# A nanobody against a DUF7736 domain

The starting design is a nanobody that meets its target, a DUF7736 domain-containing protein from Kitasatospora, with all three CDR loops and part of its framework. All structures and binding outcomes here are computed, and none has been checked by experiment.

Target sequence: MTTRVFPLADILSVTTEKLLSRRRMDGVADLLNWMTGDRLEIWQMLRASDECEAALVQQHPFLAGLKPPQAPDRAELYAWLVEAERVHGEQLEVAALTNWVSQDPAVELLDRIHLAKLAVQECP

Starting nanobody: QVQLVESGGGLVQAEGSLRLSCLVSGDTLSLYPVGWYRQAPGKQREFVARISYSGRIKYADSVRGRFTISKDNSKKTLYLQMGSLQPEDTAVYYCRLGRWEAYWGQGTQVTVSS

Backbone model:
Amino acid sequence: MTTRVFPLADILSVTTEKLLSRRRMDGVADLLNWMTGDRLEIWQMLRASDECEAALVQQHPFLAGLKPPQAPDRAELYAWLVEAERVHGEQLEVAALTNWVSQDPAVELLDRIHLAKLAVQECP
Amino acid sequence: QVQLVESGGGLVQAEGSLRLSCLVSGDTLSLYPVGWYRQAPGKQREFVARISYSGRIKYADSVRGRFTISKDNSKKTLYLQMGSLQPEDTAVYYCRLGRWEAYWGQGTQVTVSS
């Protein structure tokens, strides 16, 4: 059972609607790549984030109720983040997914486009 | 590039209903998470509803049970069916395409009178 430590802010960028990672997308990518054991393209990170969100909440149940304020300004959001880090720690141990299905990035994109094409009867 | 055009806003009496539409250019509606946000006067933009990449639907607590998000990929349109509208639902409603980095529409005004 191998784990790696990640900033809470990176984890909250997957479990909430906000990009809170101090490394921005680099932090999100690092977390998702590690949890999947994969090297994800940007469009693949969308599927990964859906699966990883559930896994992160399962590993750290307090994440389920840890949501930023409904309509914060930037200062309120930052203060909320700092308080969350004070209460829950600035870093958490994260275990990888056990059921991630790796797909070729080009194949995954083309499959998604094909489904959209069938719905609209047009070639992109 | 990607264009998002909202429509369907207007003035409605409390307890009324409206359906908002967001027309999304190209074939991008099916490729990305999509959602609705709103901004009341003097407040920051807030989450209303989202359809994730995998099709999971989430709602803000304040609208759960009253609003329904849906999309029709063949019409390239995202919808928000709003029921049981109250004055606190008054806001400019924006559609959003994307997860962490996103495209936004220009917004459509919804005004709920008592």

Numbering runs sequentially along each chain and follows no antibody scheme. CDR1 lies against the target helix carrying Arg112, Ile113 and Ala116, while CDR2 faces target Leu46, Arg47, Asp50 and Glu53. In CDR3, Arg99 hydrogen-bonds to the target backbone, and Trp100 rests among target Leu19, Met25, Val28 and Met45. Each candidate is built on the current lead, the best design so far, and compared with it.

## The CDR1 edge and the CDR3 contacts

The first candidate, p.Asp27Glu, leaves computed binding about level. Binder Asp27 only grazes target Ala116 and Val120, and the longer glutamate finds no steady partner. Elsewhere, binder Arg96 gains a salt bridge to target Glu17, while binder Tyr32 loses touch with target Leu46. The starting design remains the lead.

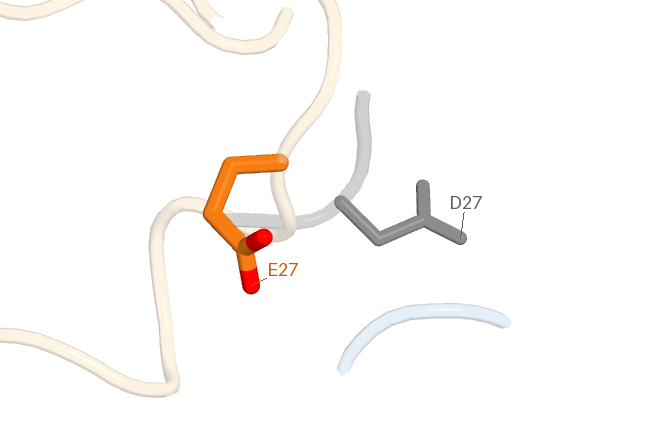
The site of p.Asp27Glu, with the old binder laid onto the new pose; close-ups show old side chains in gray, new ones in orange and target residues in blue, though none is near enough here. Throughout, dashed lines are the polar contacts of just the one model drawn; only those that persist from model to model count as bonds in the text.

The combination p.Ser30Ala/p.Arg50Tyr/p.Ser52Asn/p.Arg99Lys is predicted to stabilize the complex. Binder Lys99 stays against target Leu46 and keeps the hydrogen bond to the Val14 backbone, giving up those to Ser13 and Thr16 but adding one to Ser49. Binder Ala30 still touches target Ala116, Asn52 packs against target Asp50 where serine made a hydrogen bond, and Tyr50 forfeits the salt bridge to target Glu17. With polar contacts mostly lost, the gain has no obvious source, and no single mutation can take credit. All four are carried forward.

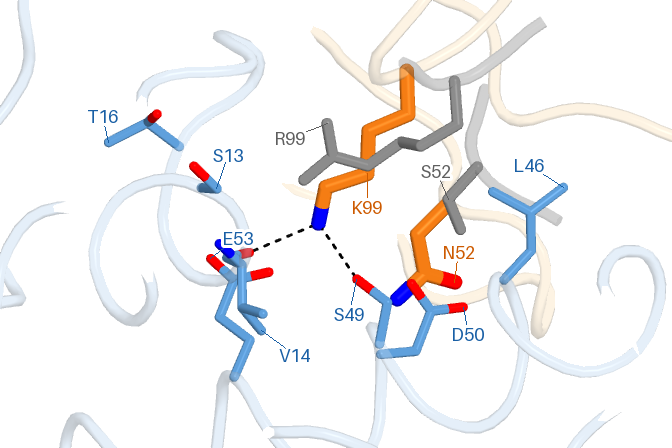
The p.Arg99Lys and p.Ser52Asn mutations, with target Val14, Leu46, Ser49 and Asp50.

With p.Lys99Ile, the nanobody is far less likely to bind, by the model, and no reliable pose emerges. Lysine lays its carbon chain against target Leu46 and offers its amine to Val14 and Ser49. The short, branched isoleucine has no side-chain donor, so the site probably needs the reach and polar tip that lysine and arginine share. Lys99 stays.

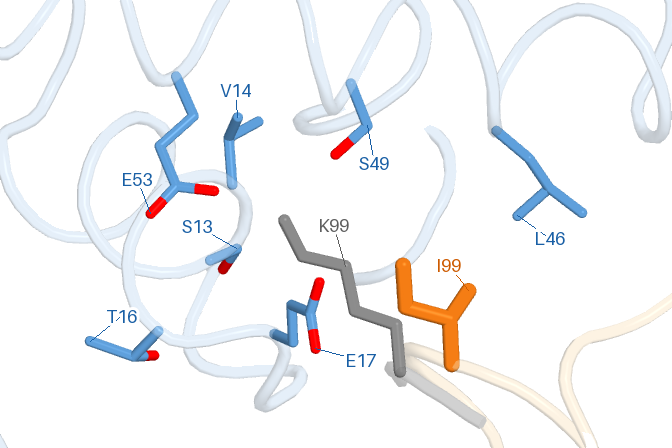
The p.Lys99Ile mutation, with target Val14, Leu46 and Ser49.

Computed binding goes up with p.Tyr32Val/p.Arg56Asn. In CDR1, binder Tyr32 leans on target Leu46, whereas valine makes no lasting contact. In CDR2, neither Arg56 in the current lead nor its replacement holds the target steadily. The contacts do not explain the gain, which could belong to either mutation, and both join the lead.

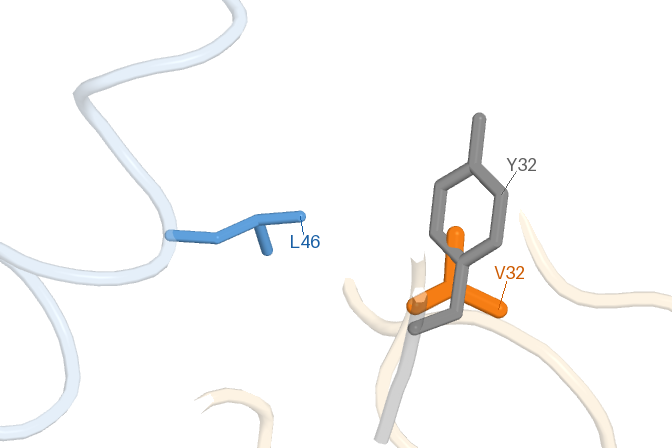
The p.Tyr32Val mutation beside target Leu46.

## The surface around target Arg112 and Asp50

The pair p.Leu31Asn/p.Tyr53Leu is predicted to impair binding severely. Binder Asn31 still packs against target Arg112 and adds a hydrogen bond to it. Binder Leu53 keeps tyrosine's contacts with target Leu46, Arg47 and Asp50, but no longer reaches Arg112. The pose shifts, separating binder Arg45 from target Ala71 and breaking the bond from binder Arg96 to the target Glu17 backbone. The new hydrogen bond seems poor compensation, and the lead is unchanged.

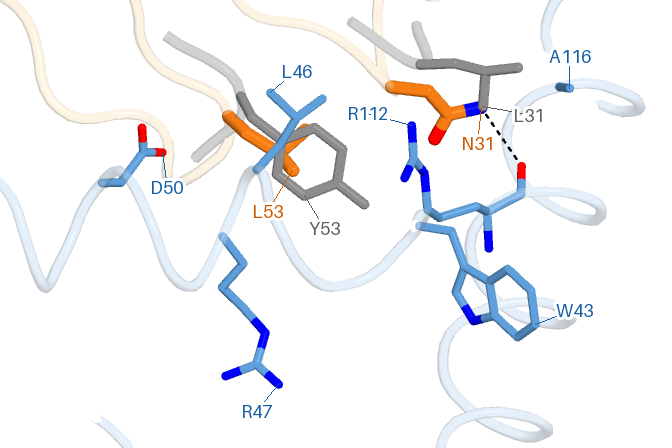
The p.Tyr53Leu and p.Leu31Asn mutations, with target Leu46, Arg47, Asp50 and Arg112.

For p.Ala30Thr/p.Leu31Tyr/p.Tyr53Arg/p.Arg96Pro, computed binding drops steeply, and the model cannot place the nanobody with confidence. Arginine at binder position 53 would bring positive charge near target Arg47 and Arg112, while proline would remove binder Arg96's bond to target Glu17 and constrain CDR3. Either could hurt, as could the CDR1 changes, and none is kept.

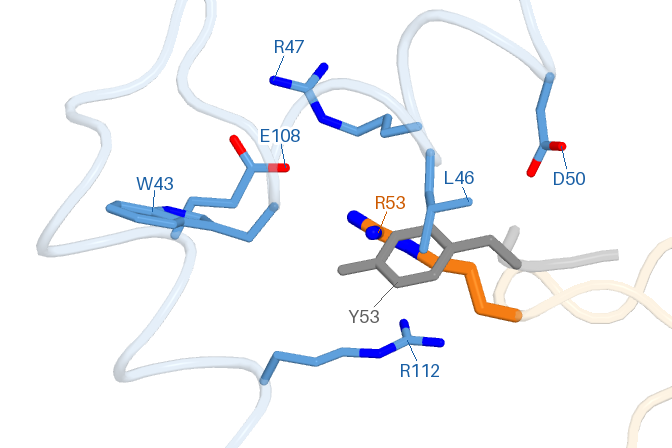
The p.Tyr53Arg mutation overlaid on the earlier pose, with target Arg47, Asp50 and Arg112.

The mutation p.Lys58Arg makes no appreciable difference to predicted binding. Either side chain at this CDR2 position forms a salt bridge with target Glu53, although arginine also comes near the like charge of target Lys67. The lead retains lysine.

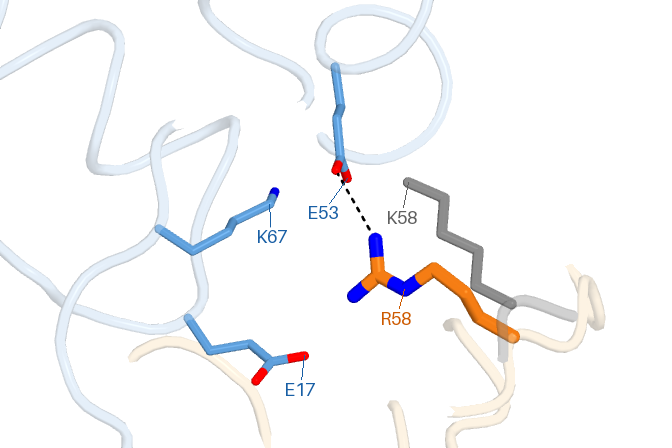
The p.Lys58Arg mutation, with target Glu53 and Lys67.

The set p.Asp27Glu/p.Ser54Lys/p.Lys58Arg/p.Trp100Arg is predicted to destabilize the complex greatly, leaving no dependable pose. The changes at binder positions 27 and 58 were each neutral alone, so suspicion falls on the others. Lysine replaces the small Ser54 that hydrogen-bonds to target Asp50, and arginine puts a charge where Trp100 fits among the target's leucines, methionines and valine. The candidate is dropped.

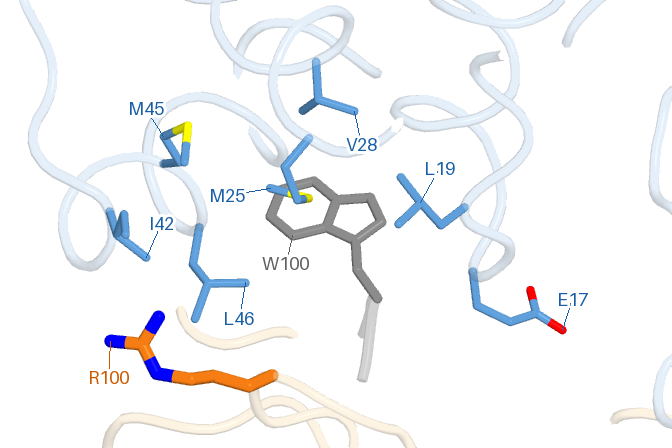
The p.Trp100Arg mutation overlaid on the earlier pose, with target Leu19, Met25, Val28 and Met45.

A nanobody carrying p.Asp27Tyr/p.Ala30Gly/p.Tyr53His/p.Lys58Ile is much less likely to bind, by the model, and its placement is uncertain. It loses the binder Ala30 methyl group beside target Ala116, the charge that pairs with target Glu53, and some ring surface at position 53. These costs cannot be separated, and the lead stands.

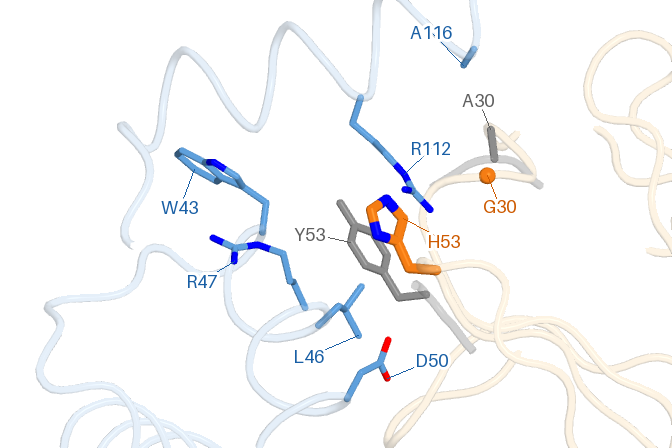
The p.Tyr53His and p.Ala30Gly mutations overlaid on the earlier pose, with target Leu46, Arg112 and Ala116.

On its own, p.Tyr53Phe is predicted to diminish binding. Phenylalanine preserves the packing against target Leu46, Arg47 and Arg112, along with the binder's backbone hydrogen bonds to Asp50 and Arg112, so the contacts do not account for the loss. The hydroxyl may simply suit these charged surroundings better than a bare ring. Tyr53 is retained.

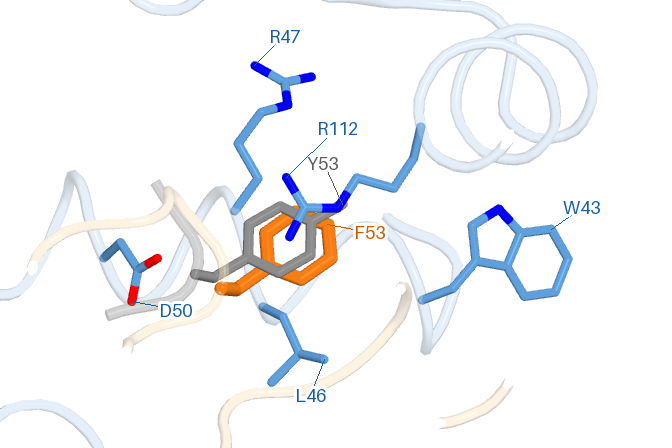
The p.Tyr53Phe mutation, with target Leu46, Arg47, Asp50 and Arg112.

## Contacts across the three loops

With p.Ala30Ser/p.Asn52Ser/p.Asn56Ser/p.Lys99Ile, computed binding falls sharply and no credible pose is found. Binder positions 30 and 52 revert to their starting serines, and position 56 has no steady contact to lose. Isoleucine at 99, which cannot bond to target Val14 and Ser49 as lysine does, was similarly damaging alone and may be explanation enough. Nothing is carried forward.

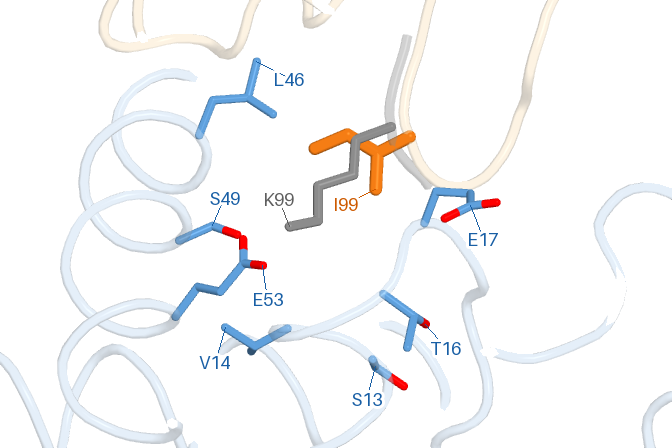
The p.Lys99Ile mutation overlaid on the earlier pose, with target Val14, Leu46 and Ser49.

The candidate p.Ala30Val/p.Leu31Asp/p.Tyr53Thr/p.Lys99Ile is predicted to impair binding heavily, again without a trustworthy pose. Binder Asp31 could in principle pair with target Arg112, but leucine's nonpolar surface and the Tyr53 ring are both gone. Because Ile99 is also present, little can be learned about the other mutations. The lead is unaffected.

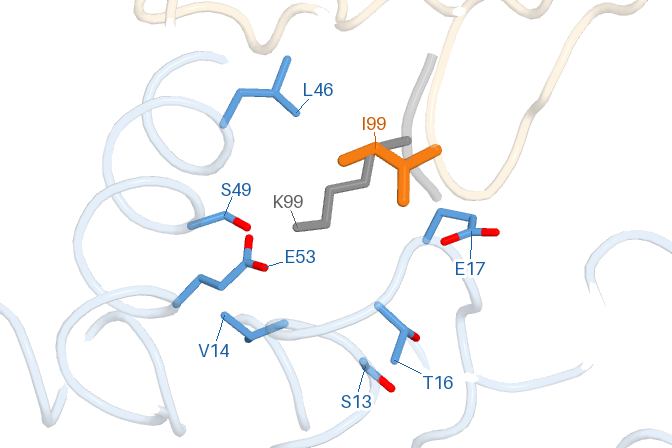
Target Ser13, Val14, Leu46 and Ser49 around p.Lys99Ile, overlaid on the earlier pose.

The model rates p.Asp27Phe/p.Ala30Val/p.Tyr53Phe/p.Arg96Leu far less likely to bind and settles on no firm pose. The loss exceeds that from Phe53 alone, suggesting that the other mutations contribute. Binder Leu96 cannot reproduce arginine's bond to the target Glu17 backbone, and Val30 may crowd target Ala116. All four are discarded.

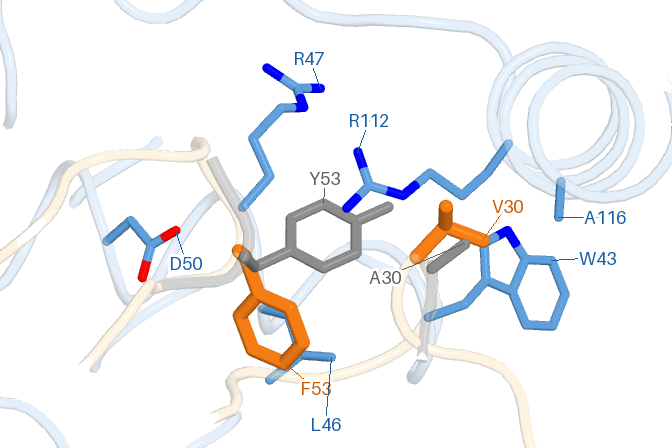
The p.Tyr53Phe and p.Ala30Val mutations overlaid on the earlier pose, with target Arg47, Arg112 and Ala116.

## Where CDR1 and CDR2 meet the target helices

The mutation p.Leu31Gln is predicted to destabilize the complex markedly. Binder Leu31 packs against target Arg112, whereas glutamine merely brushes Arg112 and Leu115. The pose moves, and binder Tyr53 loses both its packing and its backbone hydrogen bond with Arg112. A nonpolar side chain at 31 thus appears to help seat the neighboring loop too, and leucine stays.

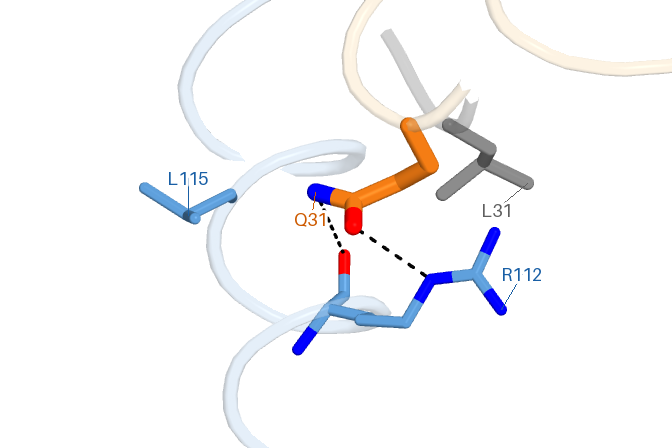
The p.Leu31Gln mutation, with target Arg112 and Leu115.

Computed binding goes down a long way with p.Ser54Asp. Binder Ser54 hydrogen-bonds to target Asp50 through both backbone and side chain, while aspartate loses those bonds and sets one negative charge near another. Target Asp50 now bonds to binder Asn52 and Lys99, but binder Tyr53 loses its backbone bonds to Asp50 and Arg112. Repulsion probably unsettles CDR2, and the lead keeps serine.

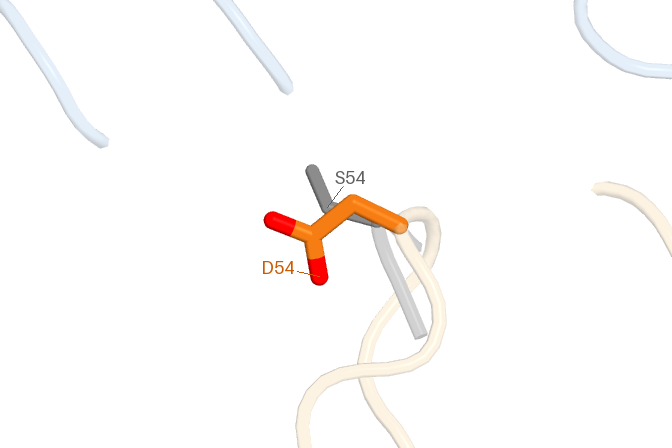
The site of p.Ser54Asp, with the old binder laid onto the new pose and no target residue near enough to draw.

The mutation p.Leu31Phe is predicted to boost binding. Where the lead's leucine packs only against target Arg112, the ring also covers Ile113 and Ala116. This broader nonpolar contact plausibly explains the gain, which comes even though binder Arg96 now lies near the like charge of target Lys18. Phe31 enters the lead.

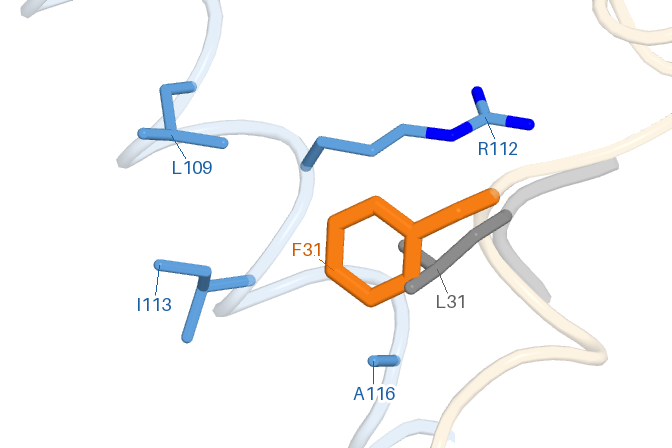
The p.Leu31Phe mutation, with target Arg112, Ile113 and Ala116.

Made on this new lead, p.Lys58Arg leaves computed binding essentially where it was. The salt bridge to target Glu53 persists, and arginine again approaches target Lys67. Either positive side chain seems to serve, and lysine remains.

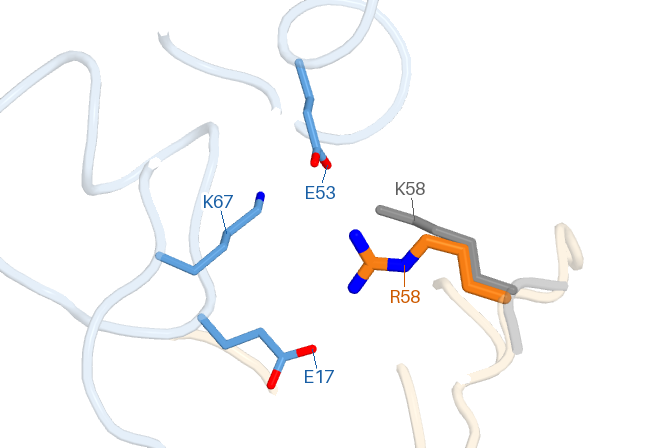
The p.Lys58Arg mutation, with target Glu17, Glu53 and Lys67.

The combination p.Phe31Met/p.Val32Met/p.Tyr53Phe/p.Lys99Gly is predicted to diminish binding drastically, with no convincing pose. It removes the binder's ring at 31, the side chain at 99 that bonds to target Val14 and Ser49, and the Tyr53 hydroxyl, which in this lead hydrogen-bonds to target Arg112. Any of these losses could contribute, and the lead holds.

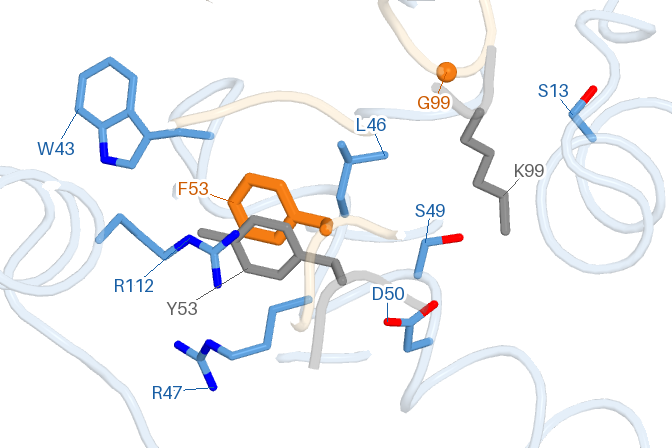
The p.Tyr53Phe and p.Lys99Gly mutations overlaid on the earlier pose, with target Leu46, Ser49, Asp50 and Arg112.

## What this target asks of a binder

The best design overall carries p.Ser30Ala/p.Leu31Phe/p.Tyr32Val/p.Arg50Tyr/p.Ser52Asn/p.Arg56Asn/p.Arg99Lys. By the model, it is far more likely to bind than the starting nanobody, and its interface is confidently predicted.

Final nanobody: QVQLVESGGGLVQAEGSLRLSCLVSGDTLAFVPVGWYRQAPGKQREFVAYINYSGNIKYADSVRGRFTISKDNSKKTLYLQMGSLQPEDTAVYYCRLGKWEAYWGQGTQVTVSS

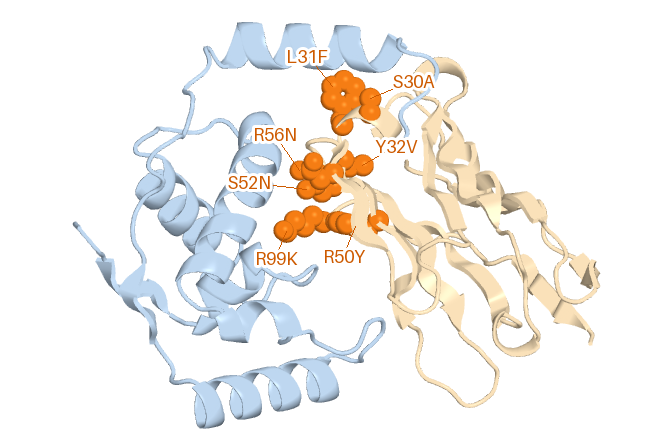
The whole final complex, with the target in pale blue, the binder in pale orange and side chains that differ from the start as orange spheres.

In CDR1, the predictions favor a large nonpolar side chain at binder position 31, with phenylalanine the best of those tried, covering target Arg112, Ile113 and Ala116. In CDR2, they favor tyrosine at 53, spanning target Leu46, Arg47 and Arg112, and a small hydrogen-bonding serine at 54 against target Asp50. Lysine and arginine do equally well at 58, opposite target Glu53.

In CDR3, the predictions favor a long hydrogen-bond donor such as lysine at 99, reaching target Val14 and Ser49. Binder Trp100 occupies the target's hydrophobic patch and Arg96 holds target Glu17; both look worth keeping, although they were changed only alongside other residues.

The clearest things to avoid, by the model, are glutamine at binder position 31, loss of the hydroxyl at 53, a negative charge at 54 and a short nonpolar side chain at 99.